# A minibinder against Shewanella acyl-CoA thioester hydrolase

The starting design is an 89-residue minibinder modelled against acyl-CoA thioester hydrolase from Shewanella, with its fifth strand and second helix facing the target. Every structure and outcome here is a computed prediction rather than a laboratory measurement.

Target sequence: MADFTERYPDACSIKVTWGDMDALQHVNNVAYFRYFEDARIEFFNREFPLTEMYRQGLGPVISENHASYRRPVVYPDTLLVGISCSEIGDDRFTLHYEVFSTQQQCVTTTGSSVAVMFDFKQGKKTPLPTDLRAILQRL

Starting design: GPVFEFRDLPTREEVERILAADPSGKLVITTEDGADRLEFDIRQVAPGRLTLRNGDEEFRLVYDNDSMFQSQFRFLRLYALERLRERRQ

The predicted pose of the binder on its target:
């Protein structure tokens, strides 16, 4: 746990609910994409105020999601989701996720999302804002 | 015309089929407590292209897969909830 929290001091904390379980009594694979979404929304809310971007009709659109499930997670548990960024392009970037189970004391799941910056007023892709790019580069 | 609620949004294919049959759709986004809501006129203008309008504001959604479809509606939800929060001020 100390190593994970050192690498991800701002990791998103998520409490596994009974409703996240599937028929095999493990967290449903689809639930992890909601955990990834929660983590990236928390990151954006903290690091890059979304209010002005939304007023301008700009926002990231997730074009791809990937998850790799090494160990199942079982209720009850508290998960820490760490986020990092790579492959920063003109209008897109890739977020990477590590899911640490506090019950198991290890990373159980990894994943990624490809985010494309979109102009919803014009209906097309648009370059990353300069200050967002700077934030992503230091993530 | 058809009315879509964000919390019960059908699949991408179902939304497209419904709007192709009746283009005068509405999308409703409601606060968690149910006390307030924002409506958009929603229309399919081409495969993978929707327009949504609320008053003078128009949004153009463009997608070629389910992830992009879902992500763009989540953006609209965040936009709508921010608009509703600003009304209370």

Target residues are always marked as such, and all others belong to the binder. On the strand, R60 makes a backbone hydrogen bond with target F120, while F59 and L61 lie against that residue's ring. N65, in the following loop, bonds to the backbone of target S63. On the helix, M68, S71 and Q72 gather around target V61, and F75 sits between target Y54 and F120. Salt bridges join E57 to target K121, R74 to target E37, and E86 to target R55.

Each candidate is built on the incumbent, the best design so far, and compared with it. Its changes carry forward only if it ranks better.

## R to Q at position 60, F to A at position 75, Y to H at position 79

The candidate ranks worse than the starting design. Q60 keeps the strand's backbone bond but leaves target Q122. On the helix, A75 still touches target Y54 and F120 but cannot reach target G57, L58 and G59, and L61 also loses target F120. H79 gains a hydrogen bond to the backbone of target Y54, apparently too little to offset the thinner packing.

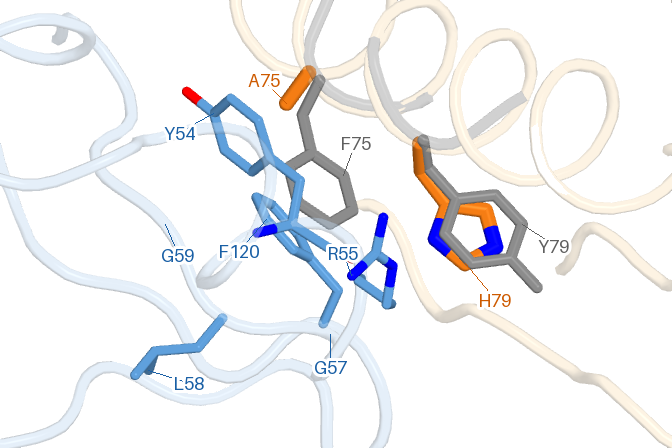
F to A at position 75 and Y to H at position 79 near target Y54 and F120, with old side chains gray, new ones orange and target residues blue. Here and below, any dashes link polar atoms that lie close in one sampled model; only those that persist from model to model count as bonds in the text.

## R to W at position 60, N to L at position 65, F to I at position 75

These changes are predicted to destabilize the complex severely. No reliable binding arrangement emerges, so there are no new contacts to explain the result. Leucine lacks the hydrogen-bonding side chain that N65 offers target S63, and isoleucine is shaped differently from the F75 ring, but no single change can be blamed.

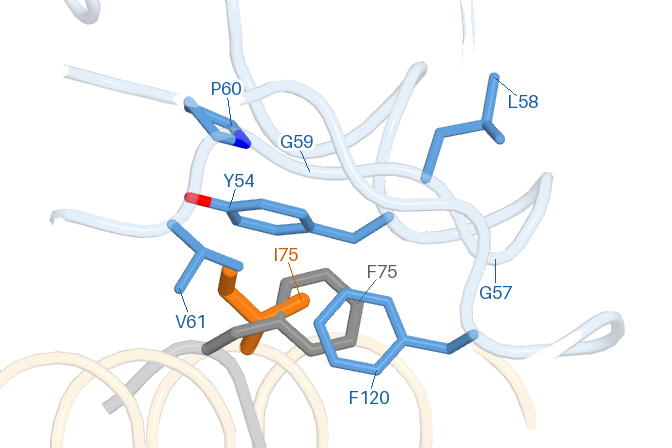
F to I at position 75, with target Y54, V61 and F120.

## S to A at position 67, F to M at position 75, L to A at position 78

Predicted affinity decreases. Without a hydroxyl, A67 gives up the hydrogen bond to the backbone of target I62. M75 gains target V61 but leaves target G57 and L58, while A78 meets target Y54 with a much smaller side chain. These helix losses may add up.

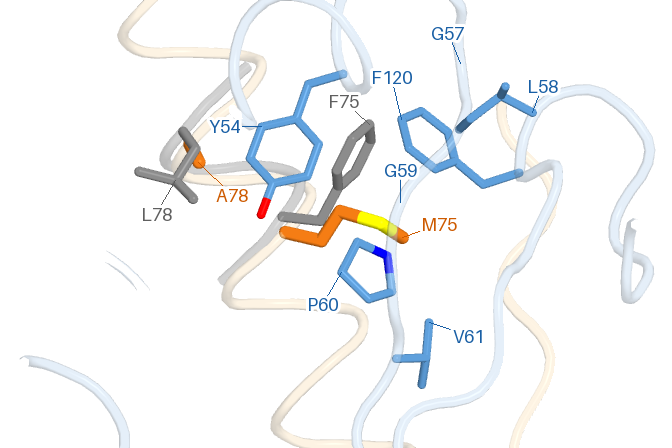
F to M at position 75 and L to A at position 78, with target Y54, G59 and F120.

## E to Q at position 57, S to H at position 71, R to K at position 74

This combination is predicted to be deleterious. Q57 trades the salt bridge with target K121 for a hydrogen bond, whereas K74 preserves the one with target E37. H71 still rests on target V61 and I62 but loses serine's bond to the target I62 backbone, suggesting that a small hydroxyl suits this spot. R85 also comes near the like-charged target R55.

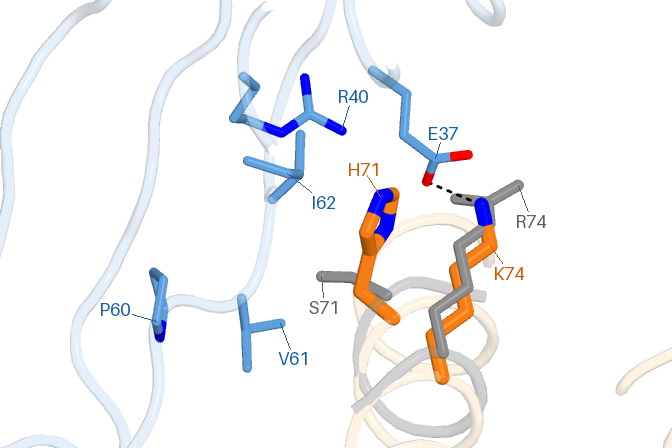
S to H at position 71 and R to K at position 74, with target E37, V61 and I62.

## R to Q at position 74, E to F at position 82

The pair is predicted to stabilize the complex, and this candidate becomes the incumbent. Q74 exchanges the salt bridge with target E37 for a hydrogen bond and adds packing against target I41. F82 keeps target T51 and also reaches target Y54, while S67 gains a bond to target N65. Broader coverage of the target's helical surface may explain the gain, though neither change is tested alone.

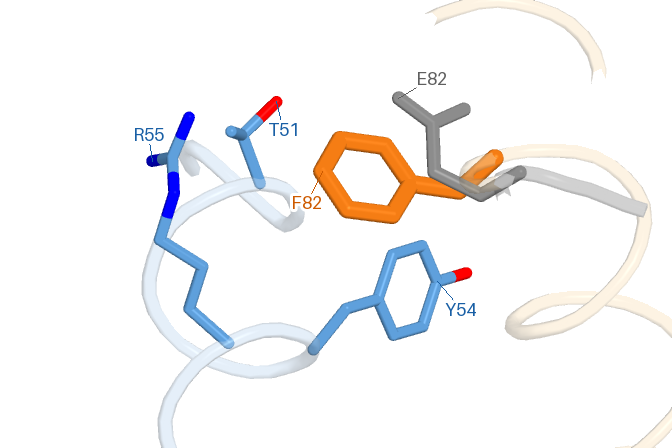
E to F at position 82, with target T51, Y54 and R55.

## F to H at position 75, E to R at position 86

Predicted affinity decreases sharply. H75 hydrogen-bonds to target Y54 and the backbone of target P60, but this polar ring no longer covers target L58, G59 or F120. R86 replaces the salt bridge to target R55 with a like-charge encounter, and Q74 and L78 both leave target I41. Poorer packing and repulsion could each contribute.

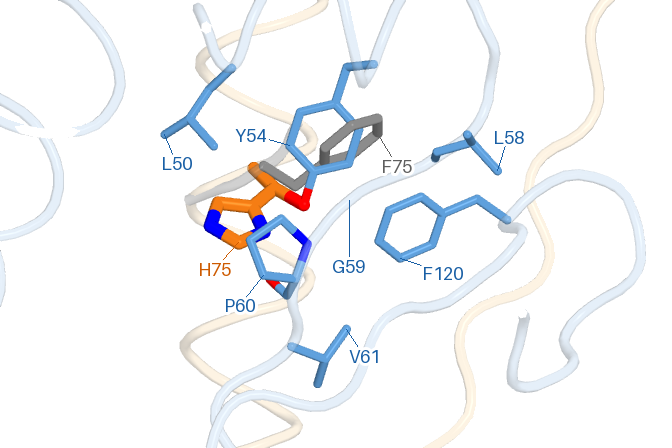
F to H at position 75, with target Y54, P60 and F120.

## M to F at position 68, E to T at position 86

The candidate ranks far worse. F68 extends to target V116 and K125, but the backbone bond that M68 makes with target I62 disappears, as do the bonds from N65 to target S63 and from S67 to target N65. The rigid ring may displace this end of the helix. At the other end, T86 has no lasting contact in place of the salt bridge.

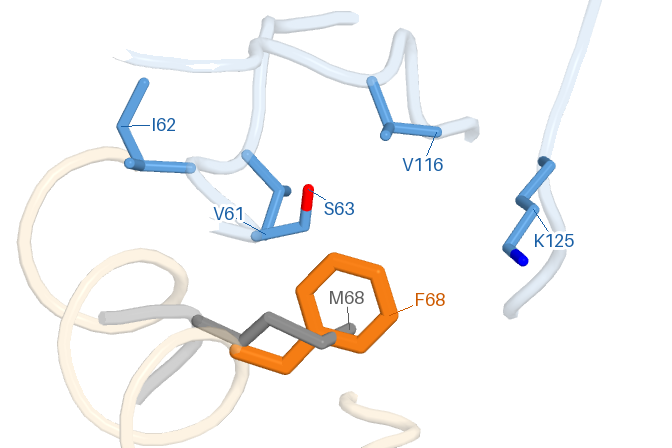
M to F at position 68, with target V61, I62, S63, V116 and K125.

## F to L at position 59, L to F at position 78, Y to F at position 79

Together these changes are predicted to be neutral. L59 still lies against target F120 and F78 against target I41 and Y54, so both sites seem to accept either hydrophobic shape. F79 only grazes target Y54, where tyrosine packed. The salt bridge from E86 to target R55 also goes, suggesting that it is not indispensable.

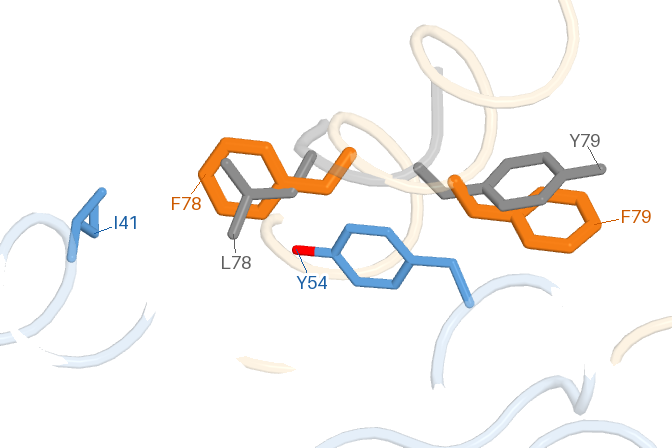
L to F at position 78 and Y to F at position 79, with target I41 and Y54.

## E to D at position 58, R to N at position 60, E to K at position 86

This set is predicted to destabilize the complex. D58, like the glutamate, hardly meets the target. N60 retains the backbone bond and adds a bond to the target K121 backbone, but leaves target Q122. K86 puts a positive charge beside target R55, and Q74 and L78 lose target I41. The same pattern accompanied R86, which makes repulsion a plausible cause.

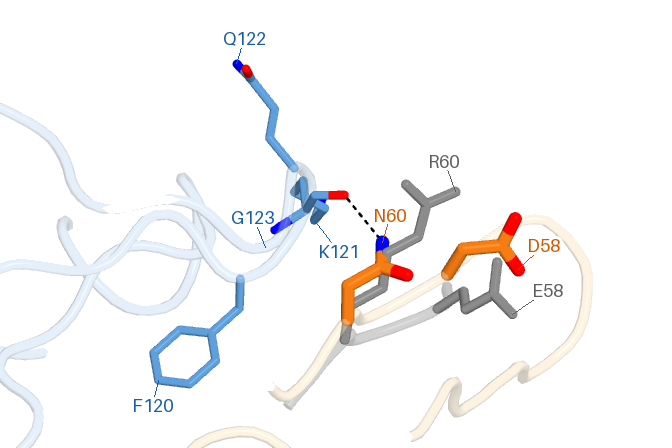
R to N at position 60 and E to D at position 58, with target F120, K121 and Q122.

## Q to N at position 72, F to M at position 75

Predicted affinity is essentially unchanged. The shorter N72 holds target V61 but not target F120. M75 also leaves target F120, settling against target Y54, G59 and P60. New contacts from R49 to the target G123 backbone and from M68 to target F118 may compensate. Methionine is thus tolerable at position 75 in at least one setting.

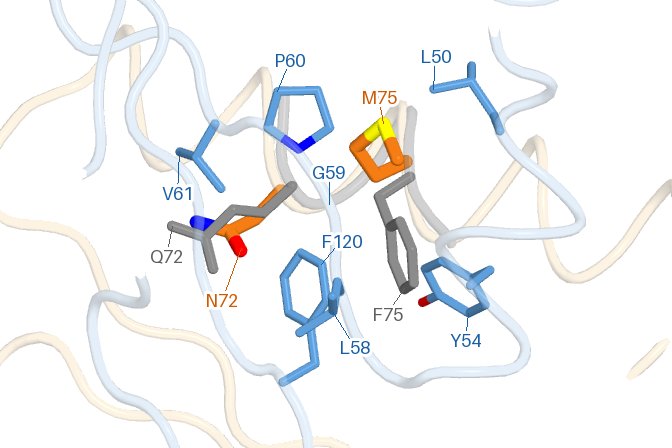
F to M at position 75 and Q to N at position 72, with target Y54, V61 and F120.

## L to M at position 61, N to S at position 65, M to S at position 68

The changes are predicted to be strongly deleterious. M61 fails to hold leucine's contact with target F120, and S65 loses the loop's bond to target S63. S68 keeps the backbone bond with target I62 but is too small to cover target V61 and S63. Losing hydrophobic contact on both strand and helix is a likely explanation.

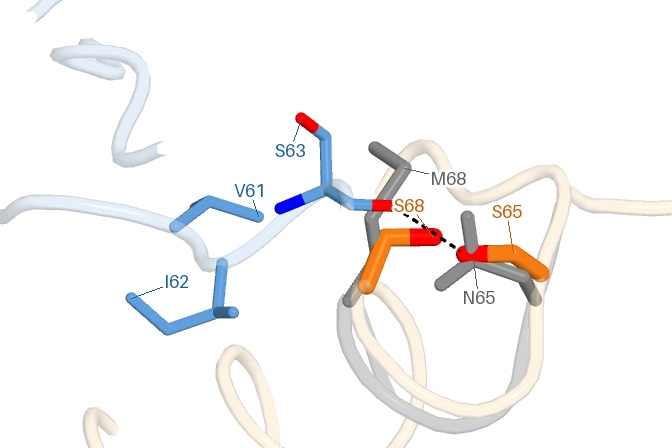
M to S at position 68 and N to S at position 65, with target V61, I62 and S63.

## S to V at position 67, Q to R at position 70, F to E at position 82

Predicted affinity increases, and the candidate takes over as incumbent. V67 gives up the bond to target N65 but offers target I62 a nonpolar side chain. Where Q70 only brushed target E37, R70 forms a salt bridge, and Q74 stops packing there. Either change could supply the gain. Position 82 returns to its original glutamate and still touches target Y54, so a ring there appears unnecessary.

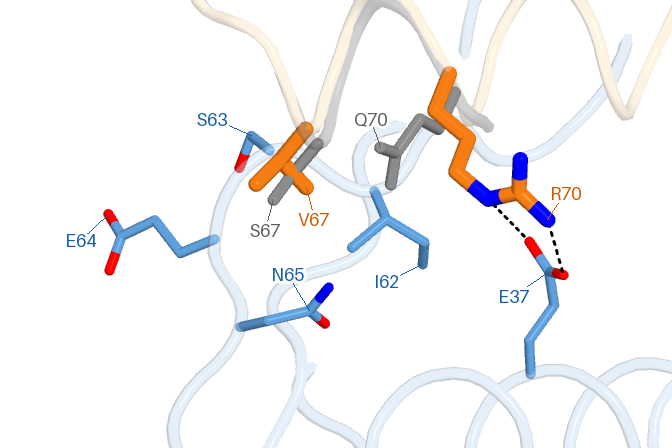
S to V at position 67 and Q to R at position 70, with target E37, I62 and N65.

## Q to L at position 44, L to F at position 78

The candidate ranks about level with the incumbent. Position 44, on the third strand, has no persistent target contact with either residue. F78 keeps target I41 but leaves target Y54, with small packing losses at Q74 and F75. The larger ring again shows no advantage over leucine.

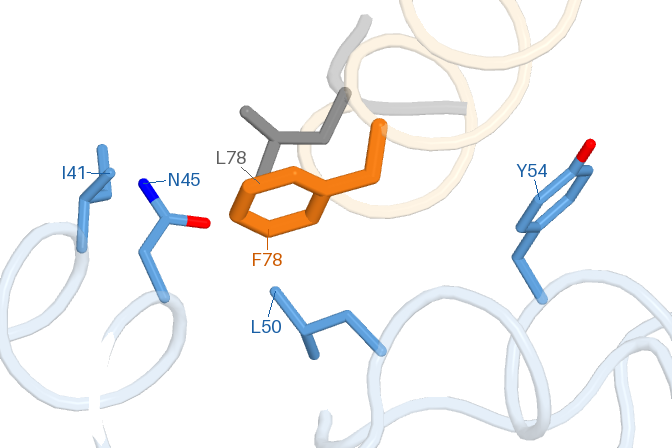
L to F at position 78, with target I41 and Y54.

## R to K at position 60, R to E at position 70, F to L at position 75

The net effect is predicted to be neutral. K60 preserves the backbone bond and the contact with target Q122, and adds target G123. L75 still spans target Y54, G59 and F120, so aromaticity seems optional. E70 loses the salt bridge with target E37. Either that bridge matters little, or gains such as M68 reaching target F118 offset it.

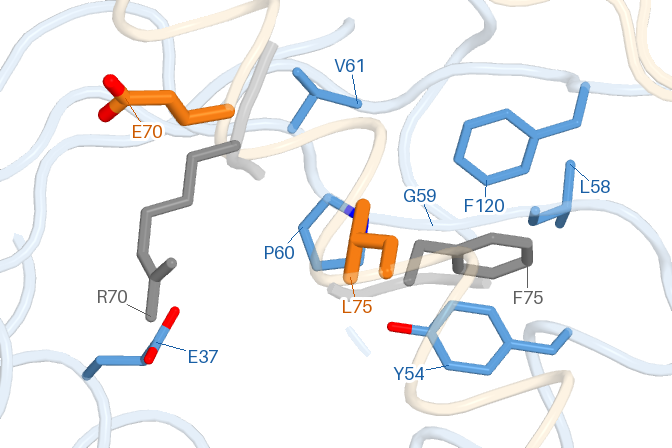
F to L at position 75 and R to E at position 70, with target E37, Y54 and F120.

## S to N at position 71, F to M at position 75

This candidate ranks much worse. N71 remains against target V61 and I62 but, like H71 earlier, lacks the bond to the target I62 backbone. M75 shifts from target L58 and G59 toward target L50. Since M75 also appears in a neutral candidate, suspicion falls mainly on position 71, although the changes may interact.

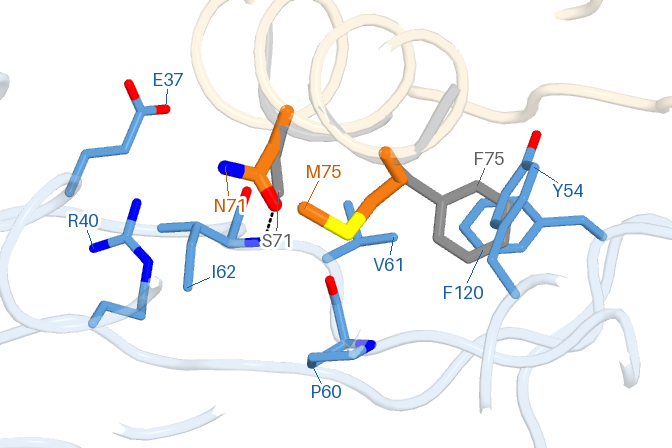
F to M at position 75 and S to N at position 71, with target Y54, V61, I62 and F120.

## V to Q at position 67, R to Q at position 70

A decrease in affinity is predicted. Q67 spreads over target I62, S63 and E64 and bonds to target N65, while Q70 loses the salt bridge with target E37. Q74 also leaves target I41. The extra polar contact evidently does not make up for removing valine and arginine, whose separate contributions remain unresolved.

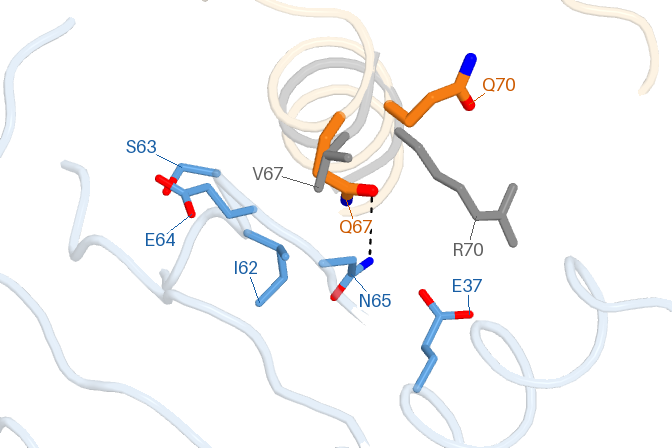
V to Q at position 67 and R to Q at position 70, with target E37, I62 and N65.

## E to A at position 57, L to N at position 61, E to K at position 82

These changes are predicted to destabilize the complex greatly. Position 57 has no stable contact in the incumbent or the candidate. Polar N61 only skims target F120, and neighboring R60 leaves target Q122. K82 packs against target T51 and Y54, though its charge may suit the vicinity of target R55 poorly. As with M61, weakened packing on target F120 is a plausible cause.

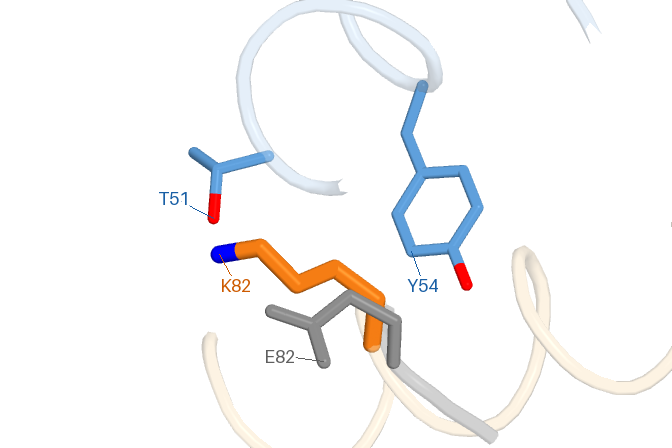
E to K at position 82, with target T51 and Y54.

## Q to L at position 44, N to S at position 65, L to F at position 78

Predicted affinity holds about steady. L44 stays clear of the target, and F78 touches target Y54 but not target I41. S65 loses the bond to target S63. Because the other two changes are neutral without it, the loop bond looks dispensable, which points to positions 61 and 68 for the large drop in the earlier S65 candidate.

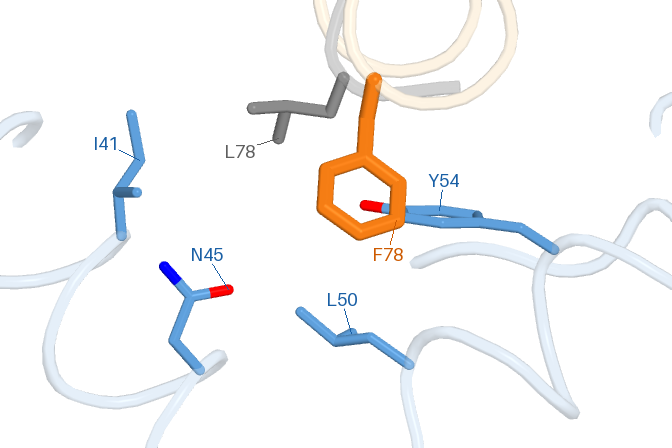
L to F at position 78, with target I41, L50 and Y54.

## The final design

The best design is the incumbent that gained V67 and R70. It differs from the start by S to V at position 67, Q to R at position 70 and R to Q at position 74. It ranks far better than the start, and its interface is predicted with confidence.

Final design: GPVFEFRDLPTREEVERILAADPSGKLVITTEDGADRLEFDIRQVAPGRLTLRNGDEEFRLVYDNDVMFRSQFQFLRLYALERLRERRQ

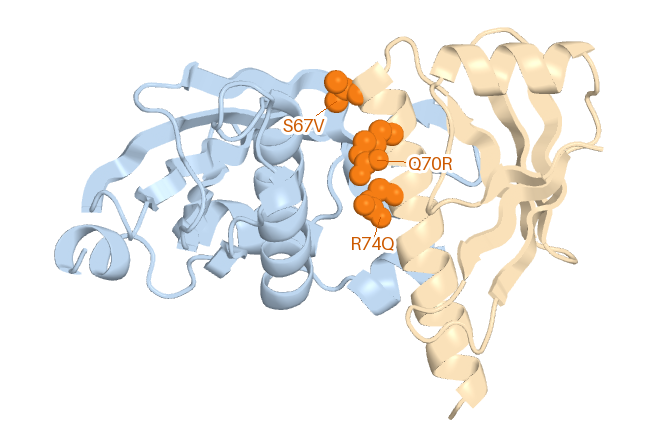
The final complex, with the target pale blue, the binder pale orange and side chains that differ from the start as orange spheres.

## What the target wants

The predictions favor a binder anchored by backbone bonds from position 60 to target F120 and from position 68 to target I62. Around these, they favor leucine at 61 against target F120, methionine at 68 over target V61, and a small serine at 71 bonding to the target I62 backbone. Position 75 suits a sizeable hydrophobic side chain between target Y54 and F120: phenylalanine, with leucine tolerated and methionine less certain.

V67 on target I62, with R70 and Q74 at target E37, is the best-ranked combination, though their individual shares are unknown. Position 86 favors an acid facing target R55. Substitutions look tolerable at 44, 59, 65 and 78.

Candidates rank worse with larger residues at 71, replacements at 61 or 68, alanine, histidine or isoleucine at 75, or positive charge at 82 or 86. All of these come alongside other changes, so they are patterns to avoid rather than isolated effects.